Side-chain chemistry at the interface of a nanobody and a BON domain-containing protein

A helical surface on which leucine and alanine lie among arginine, aspartate and glutamate poses a double problem: a binder must cover the nonpolar side chains without stranding the charges beside them. The site considered here, on a BON domain-containing protein from a Planctomycetales bacterium, is of this kind. All structures and outcomes are computed by prediction, and real binding may differ.

The target sequence is: MTTDHGLAHTLPLAPNGWAPPMIDSALCDSTGRIKLLLSESPIAEVRRVRVEQDGDQVFLQGRVRTFYAKQMAQETARRANCGLHIVNSVNVD

The starting nanobody is: QVQLQESGGGLVQAGGSLRLSCKASGITVSRVLMTWYRQAPGKERELVALIFPEGGAATVDSVKGRFTISRDNVQNTVYLEMNNLKPEDTAVYYCNAFDESRGKEYWGQGTQVTVSS

This is the structural model for those sequences.
Amino acid sequence: MTTDHGLAHTLPLAPNGWAPPMIDSALCDSTGRIKLLLSESPIAEVRRVRVEQDGDQVFLQGRVRTFYAKQMAQETARRANCGLHIVNSVNVD
Amino acid sequence: QVQLQESGGGLVQAGGSLRLSCKASGITVSRVLMTWYRQAPGKERELVALIFPEGGAATVDSVKGRFTISRDNVQNTVYLEMNNLKPEDTAVYYCNAFDESRGKEYWGQGTQVTVSS
Repeated sequence: MTTDHGLAHTLPLAPNGWAPPMIDSALCDSTGRIKLLLSESPIAEVRRVRVEQDGDQVFLQGRVRTFYAKQMAQETARRANCGLHIVNSVNVD
Repeated sequence: QVQLQESGGGLVQAGGSLRLSCKASGITVSRVLMTWYRQAPGKERELVALIFPEGGAATVDSVKGRFTISRDNVQNTVYLEMNNLKPEDTAVYYCNAFDESRGKEYWGQGTQVTVSS
């Protein structure tokens, strides 16, 4: 069983487990993973970056003081993303 | 053929500990993003912890300090060590693998964890 997957349901009520679940959105939970990974960043400004999904896009939002911090937010999101388009809307002041 | 098999769930008293295992076949756990999710009755599935191919790991705030994700590359197995368990940790826990090179995601069937008060 190696085909594409997602959740047909949000609850695992199916007897002895479903066929592989399908995710409600794109291929995987990119938004949740990206939020977690940003929150663990050693860079304080990156930890405050917000994540919002709209369709097949994931928006990074917030304000940082350096282009380096903006870059790090992008790279962090890229590592956890699967199948969504990252839009880096973080502002550098 | 990719398979993820969770084990180690069960009934445990509040304050107790469990270690969940996710043994993989058909993929190499050190080459993909491995994630634990959980779903309590009547609630949406939520992310718990993840571990990257290079070994970087993270856990969500609600379980930080109590749960630890780790990986044994020789056994091709990912673990979730759960300490100081609380009734609100009661859920079915799912192992997930994301293979970026193929753009494919795989799920295990889940293992039930029940924490009694």

Numbering is sequential along each chain and follows no antibody scheme. Each candidate derives from, and is compared with, the best design so far, called the parent. Substitutions are always in the binder.

1. With tyrosine in place of both Ala58 and Asn96, the complex is predicted to be less tight than the parent's. In the parent, Ala58 of CDR2 rests against the target's Leu36 and Glu40, while Asn96 of CDR3 only grazes its Arg33. The candidate has no dependable placement on the target. Either ring may be too bulky, but their effects cannot be separated.

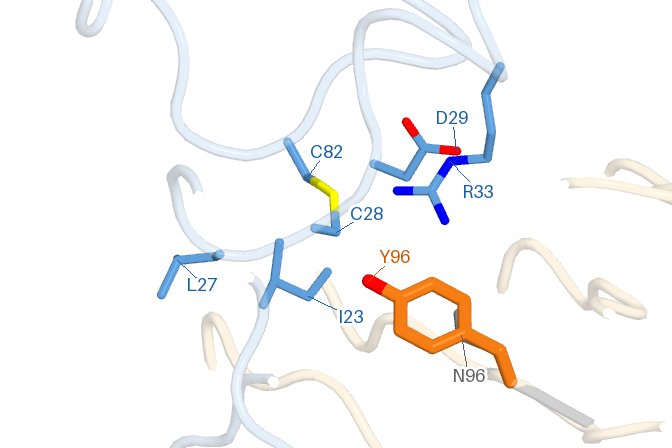
Tyrosine in place of Asn96, overlaid on the parent's pose near Asp29 and Arg33, with the old side chain gray, the new one orange and target residues blue. Here and below, any dashes link polar atoms that lie close in one sampled model; the text goes by what most predictions agree on, which may be fewer bonds.

2. Introducing tyrosine in place of Leu33 and aspartate in place of Glu105 should make binding weaker. Both original residues engage the target's Arg33: Leu33 of CDR1 by packing, and Glu105 of CDR3 through a salt bridge, while also lying against Cys28. No reliable arrangement emerges for the candidate. Aspartate keeps the charge but may lack the reach, and tyrosine may crowd the arginine.

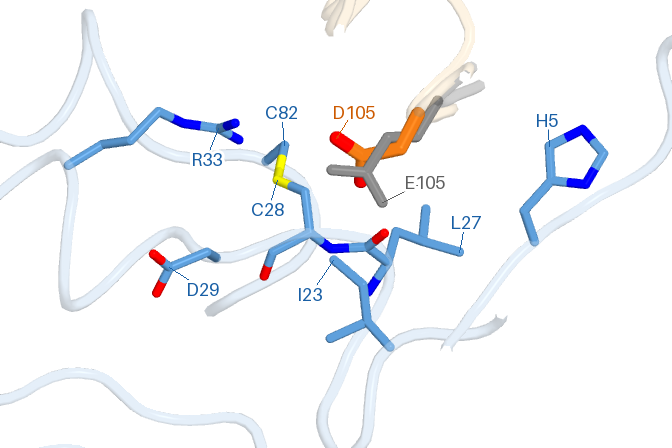
Aspartate in place of Glu105, overlaid on the parent's pose near Cys28 and Arg33.

3. By the model's reckoning, threonine in place of Leu50 with phenylalanine in place of Gly103 gives a weaker binder than the parent. Leu50 of CDR2 covers the target's Arg33 and Leu36, whereas Gly103 of CDR3 has no lasting contact. The candidate's position is uncertain. Shorter, more polar threonine plausibly covers less of the helix, although losing glycine could also disturb CDR3.

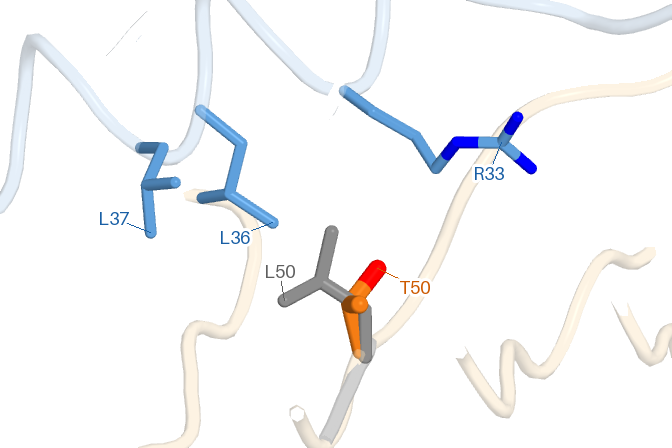
Threonine in place of Leu50, overlaid on the parent's pose beside Arg33, Leu36 and Leu37.

4. It would seem that tyrosine in place of Leu50 leaves predicted affinity lower. Leucine's packing against the target's Arg33 and Leu36 gives way to a complex that cannot be modelled with assurance. Here the substitution stands alone, and suggests that a long, rigid ring fits this stretch of helix less well than a medium-sized aliphatic group.

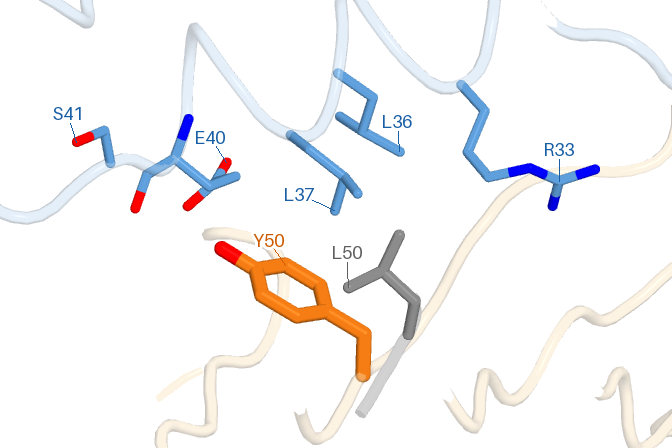
Tyrosine in place of Leu50, with the target's Arg33, Leu36, Leu37 and Glu40.

5. With asparagine in place of Tyr106, the modelled complex is about as tight as the parent's. Neither residue makes a persistent contact from this CDR3 position, although the binder shifts on the target. The ring appears to contribute little to the interface, and the parent is retained.

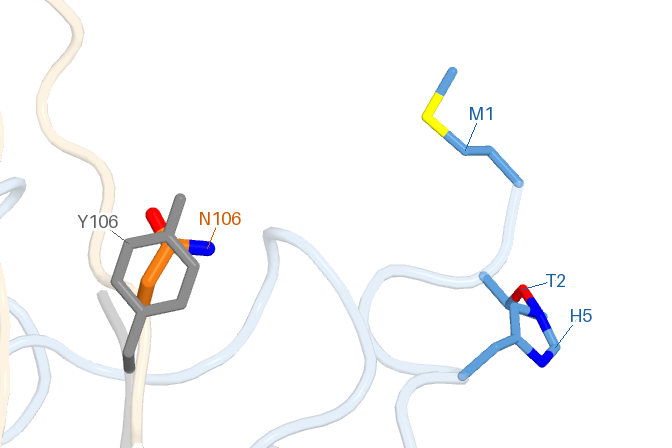
Asparagine in place of Tyr106, with the target's Met1, Thr2 and His5.

6. Putting tyrosine in place of Phe52 and proline in place of Tyr106 is expected to weaken binding. Phe52 of CDR2 lies against the target's Leu37, Arg79 and Ala80, and the candidate finds no convincing way to dock. The added hydroxyl may be unwelcome on this largely nonpolar patch. Equally, although position 106 tolerates asparagine, proline could distort its backbone.

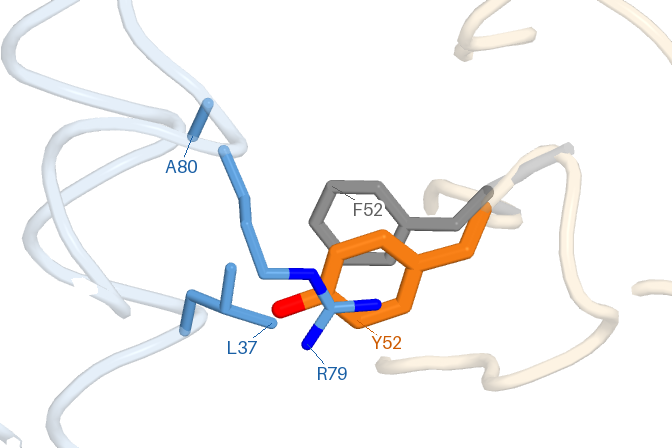
Tyrosine in place of Phe52, overlaid on the parent's pose near Leu37, Arg79 and Ala80.

7. In the model's estimation, isoleucine in place of Phe98 gives about as good a binder as the parent. The CDR3 phenylalanine packs against the target's Cys82; isoleucine keeps that contact and adds Arg33. The binder also shifts, bringing its framework Leu47 onto the target's Leu36. An aromatic ring thus seems dispensable here, but the new contacts bring no clear gain and the parent stands.

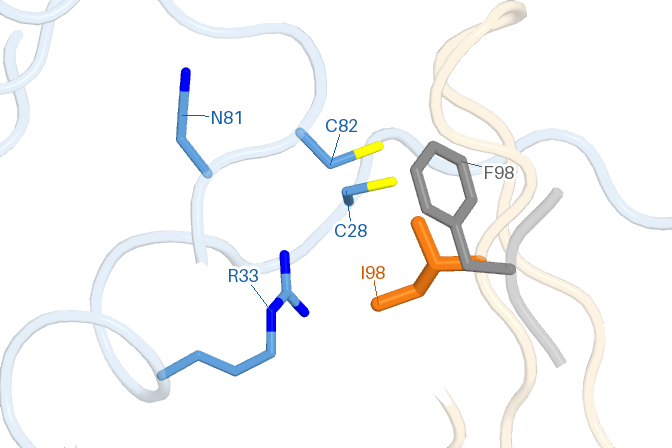
Isoleucine in place of Phe98, with the target's Cys28, Arg33, Asn81 and Cys82.

8. It appears that leucine in place of Phe52 and arginine in place of Gly56 leave predicted affinity far higher. Leu52 keeps the target's Leu37 and Arg79 but gives up Ala80, which the binder's Leu33 takes over as the complex rearranges. Arg56 of CDR2 brushes the target's Leu37, Glu40 and Ser41, where glycine had no stable contact, and framework Gln39 gains packing and a hydrogen bond with the target's Trp18. The smaller leucine may let the binder settle, and arginine may complement Glu40, but neither is tested alone. This candidate becomes the parent.

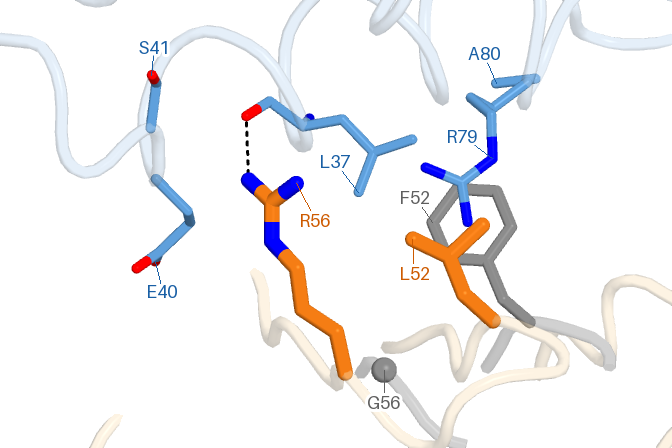
Leucine in place of Phe52 and arginine in place of Gly56, with Leu37, Glu40, Ser41, Arg79 and Ala80.

9. With leucine in place of Phe98 and threonine in place of Glu100, the complex is computed to be tighter than the parent's. Phe98 now rests on the target's Asn81 and Cys82, and leucine exchanges Asn81 for the nonpolar Ala80. In CDR3, Glu100's salt bridge to the target's Arg78 yields to threonine's faint contacts with Arg78, Arg79 and Asn81. Hydrogen bonds from the binder's Gln39 to Trp18 and its Asn96 to Arg33 also disappear. Better nonpolar fit may outweigh these losses, though the contacts do not fully explain the gain. Both substitutions are carried forward.

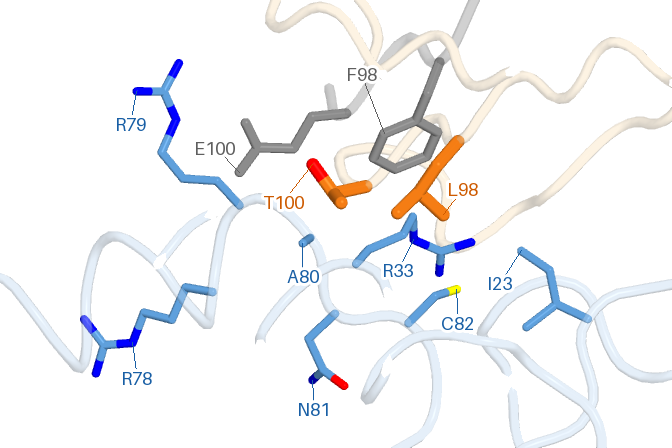
Leucine in place of Phe98 and threonine in place of Glu100, with the target's Arg78, Arg79, Ala80, Asn81 and Cys82.

10. Installing tyrosine in place of both Leu33 and Leu98 should make binding much weaker. The two leucines converge on the target's Ala80, with Leu98 also touching Cys82, and without them no credible complex is obtained. Phenylalanine has been accommodated at position 98, so a ring there is not in itself prohibitive. The hydroxyls, or two rings competing for one small patch, may be responsible.

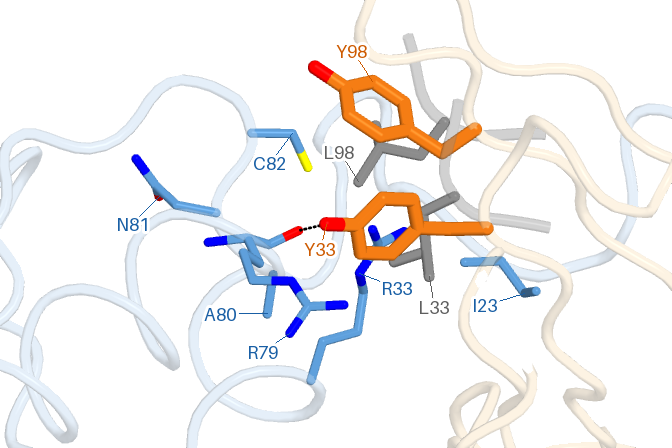
Tyrosine in place of Leu33 and Leu98, with the target's Arg33, Ala80 and Cys82.

11. As the model judges it, arginine in place of Leu33 with isoleucine in place of Ala58 gives a far weaker binder than the parent. Leu33 covers the target's Ala80, and Ala58 fits against its Leu36 and Glu40; the candidate's contacts cannot be assigned reliably. Arginine would bring positive charge near the target's Arg33 and Arg79, while isoleucine may overfill the space that a methyl group occupies.

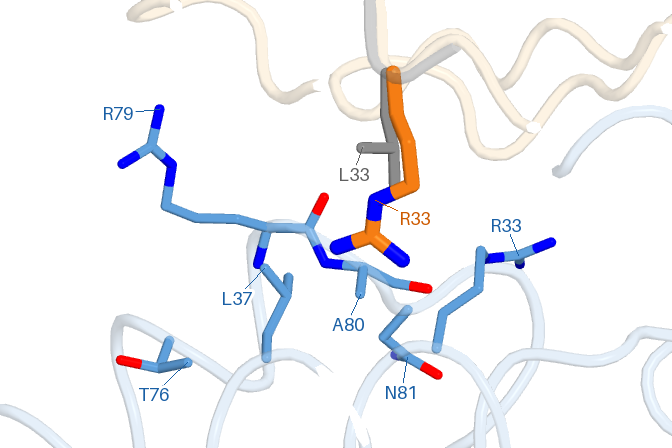
Arginine in place of Leu33, overlaid on the parent's pose near the target's Arg33, Arg79 and Ala80.

12. Threonine in place of Gly103 and arginine in place of Lys104 seem to leave predicted affinity roughly where it was. Gly103's light touch on the target's His5 and Cys82 becomes an equally light one on Cys82 and Gly83, and Arg104 loses lysine's marginal contact with His5. The binder moves, parting its Tyr94 from the target's Trp18 and its Trp107 from Pro21. These contacts look peripheral, and the parent is kept.

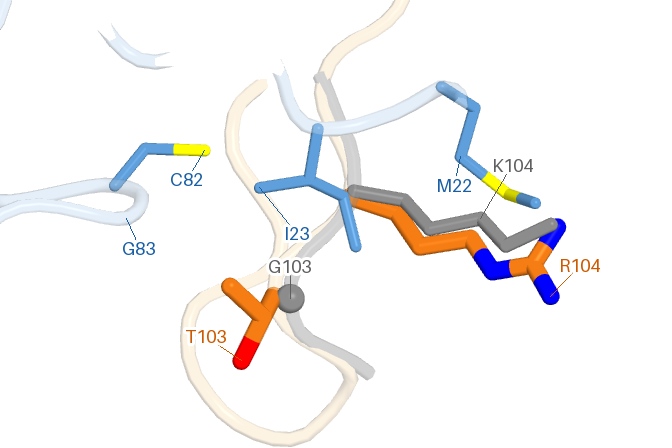
Threonine in place of Gly103 and arginine in place of Lys104 near Cys82 and Gly83, with the parent overlaid on the new pose.

13. With threonine in place of Ala57, the predicted complex is about as tight as the parent's. This CDR2 position holds no steady contact in either form, which probably accounts for its tolerance. A shift costs the packing of the binder's Arg45 on the target's Trp18 and of Trp107 on Pro21, without evident penalty. The substitution is not adopted.

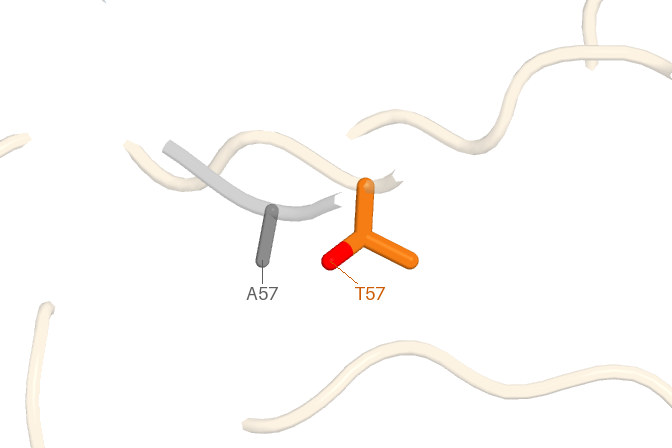
Threonine in place of Ala57, with no target residue near enough to be drawn.

14. Giving the binder tyrosine in place of Leu50 and arginine in place of Leu98 should weaken binding greatly. Leu50 now spans the target's Arg33, Leu36 and Leu37, and Leu98 lies on Ala80 and Cys82. The candidate has no well-defined position. Tyrosine at position 50 is already unfavorable alone in the starting design; arginine may compound this by placing a charge on a nonpolar patch near other arginines.

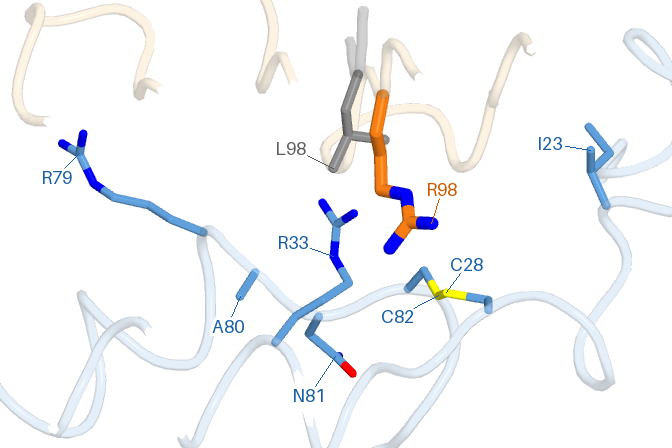
Arginine in place of Leu98, with the target's Arg33, Arg79, Ala80 and Cys82.

15. By the model's account, valine in place of Leu52 with methionine in place of Glu105 gives a weaker binder than the parent. Valine retains the target's Leu37 but no longer reaches Arg79. Methionine packs against the target's Cys28 and Cys82 but cannot replace glutamate's salt bridge with Arg33. The binder shifts, and its Arg45 leaves the target's Trp18. Lost reach, lost charge pairing or both could explain the decline.

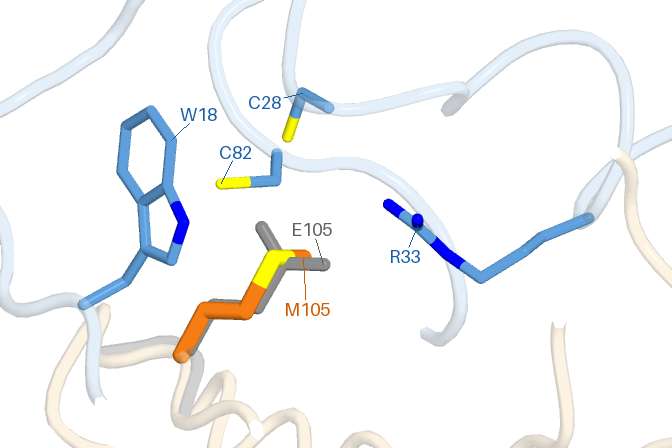
Methionine in place of Glu105 near Cys28, Arg33 and Cys82, with the parent overlaid on the new pose.

16. It would seem that phenylalanine in place of Leu52 and serine in place of Leu98 leave computed affinity lower. Phenylalanine touches the target's Leu37 and Arg79, as leucine does. Serine keeps Cys82 and hydrogen-bonds to Arg33, but abandons Ala80. In the shifted complex, the binder's Leu33 gains the target's Arg33, Tyr37 bonds to the Asp29 backbone and Glu105 meets Cys82, while Leu50 loses Leu37 and Ala58 loses Glu40. The new contacts apparently fail to repay the lost packing, though neither substitution can be singled out.

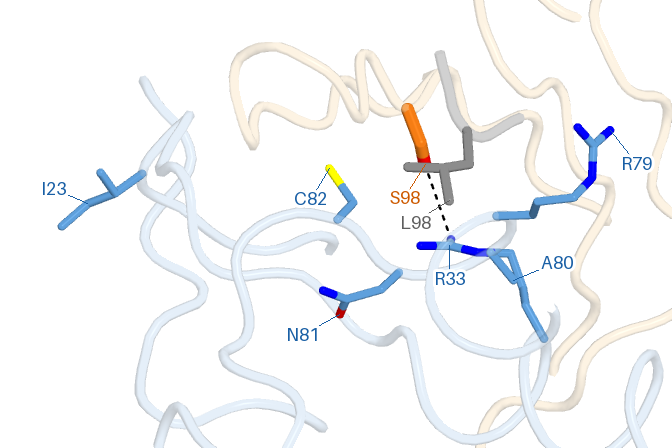
Serine in place of Leu98, with the target's Arg33, Ala80 and Cys82.

17. With serine in place of Thr100, the complex is predicted to be tighter than the parent's. Threonine only skims the target's Arg78, Arg79 and Asn81, whereas serine packs against Arg79. Removing the branching methyl group presumably permits a closer approach. The gain belongs to this substitution alone, and it is kept.

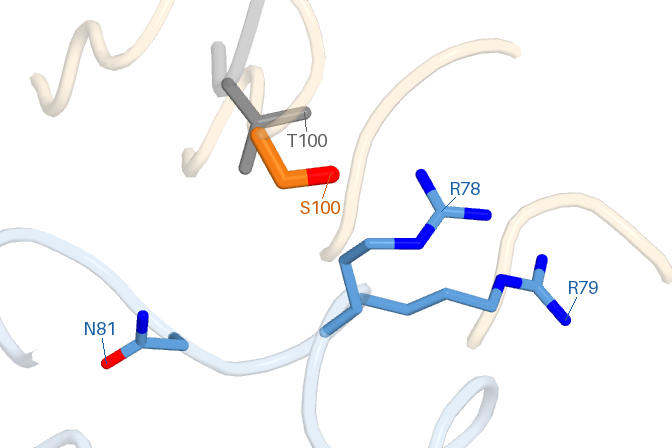
Serine in place of Thr100, with the target's Arg78, Arg79 and Asn81.

Candidate 17 is the best design overall, with a confidently modelled interface and far stronger predicted binding than the starting nanobody. It carries leucine in place of Phe52 and Phe98, arginine in place of Gly56, and serine in place of Glu100.

Its sequence is: QVQLQESGGGLVQAGGSLRLSCKASGITVSRVLMTWYRQAPGKERELVALILPEGRAATVDSVKGRFTISRDNVQNTVYLEMNNLKPEDTAVYYCNALDSSRGKEYWGQGTQVTVSS

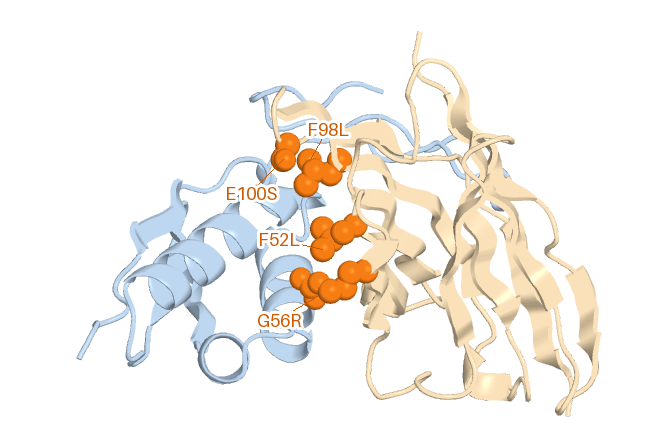
The final complex, with the target pale blue, the binder pale orange and the side chains that differ from the start as orange spheres.

For this target, the predictions favor a core of medium-sized aliphatic side chains. The binder's Leu47, Leu50 and Leu52 cover the target's helix at Arg33, Leu36 and Leu37, with Leu52 extending to Arg79, while Leu33 and Leu98 cover Ala80 and Leu98 also meets Cys82. Small residues appear to suit the margins: Ala58 against the target's Leu36 and Glu40, and Ser100 against Arg79.

Complementary polar groups surround this core. The binder's Glu105 and Glu54 pair with the target's Arg33 and Arg79, respectively, and Lys64 with Glu40. Arg56 hydrogen-bonds to the Glu40 backbone and packs on Pro42, and framework Tyr37 bonds to Asp29 and Arg33. Binder positions 57, 103, 104 and 106 accept some change with little effect.

The predictions disfavor tyrosine at position 50 most directly. On the less certain evidence of paired substitutions, they also argue against tyrosine or arginine at 33 and 98, bulk at 58, shortening the leucines at 50, 52 and 98, and shortening or neutralizing Glu105.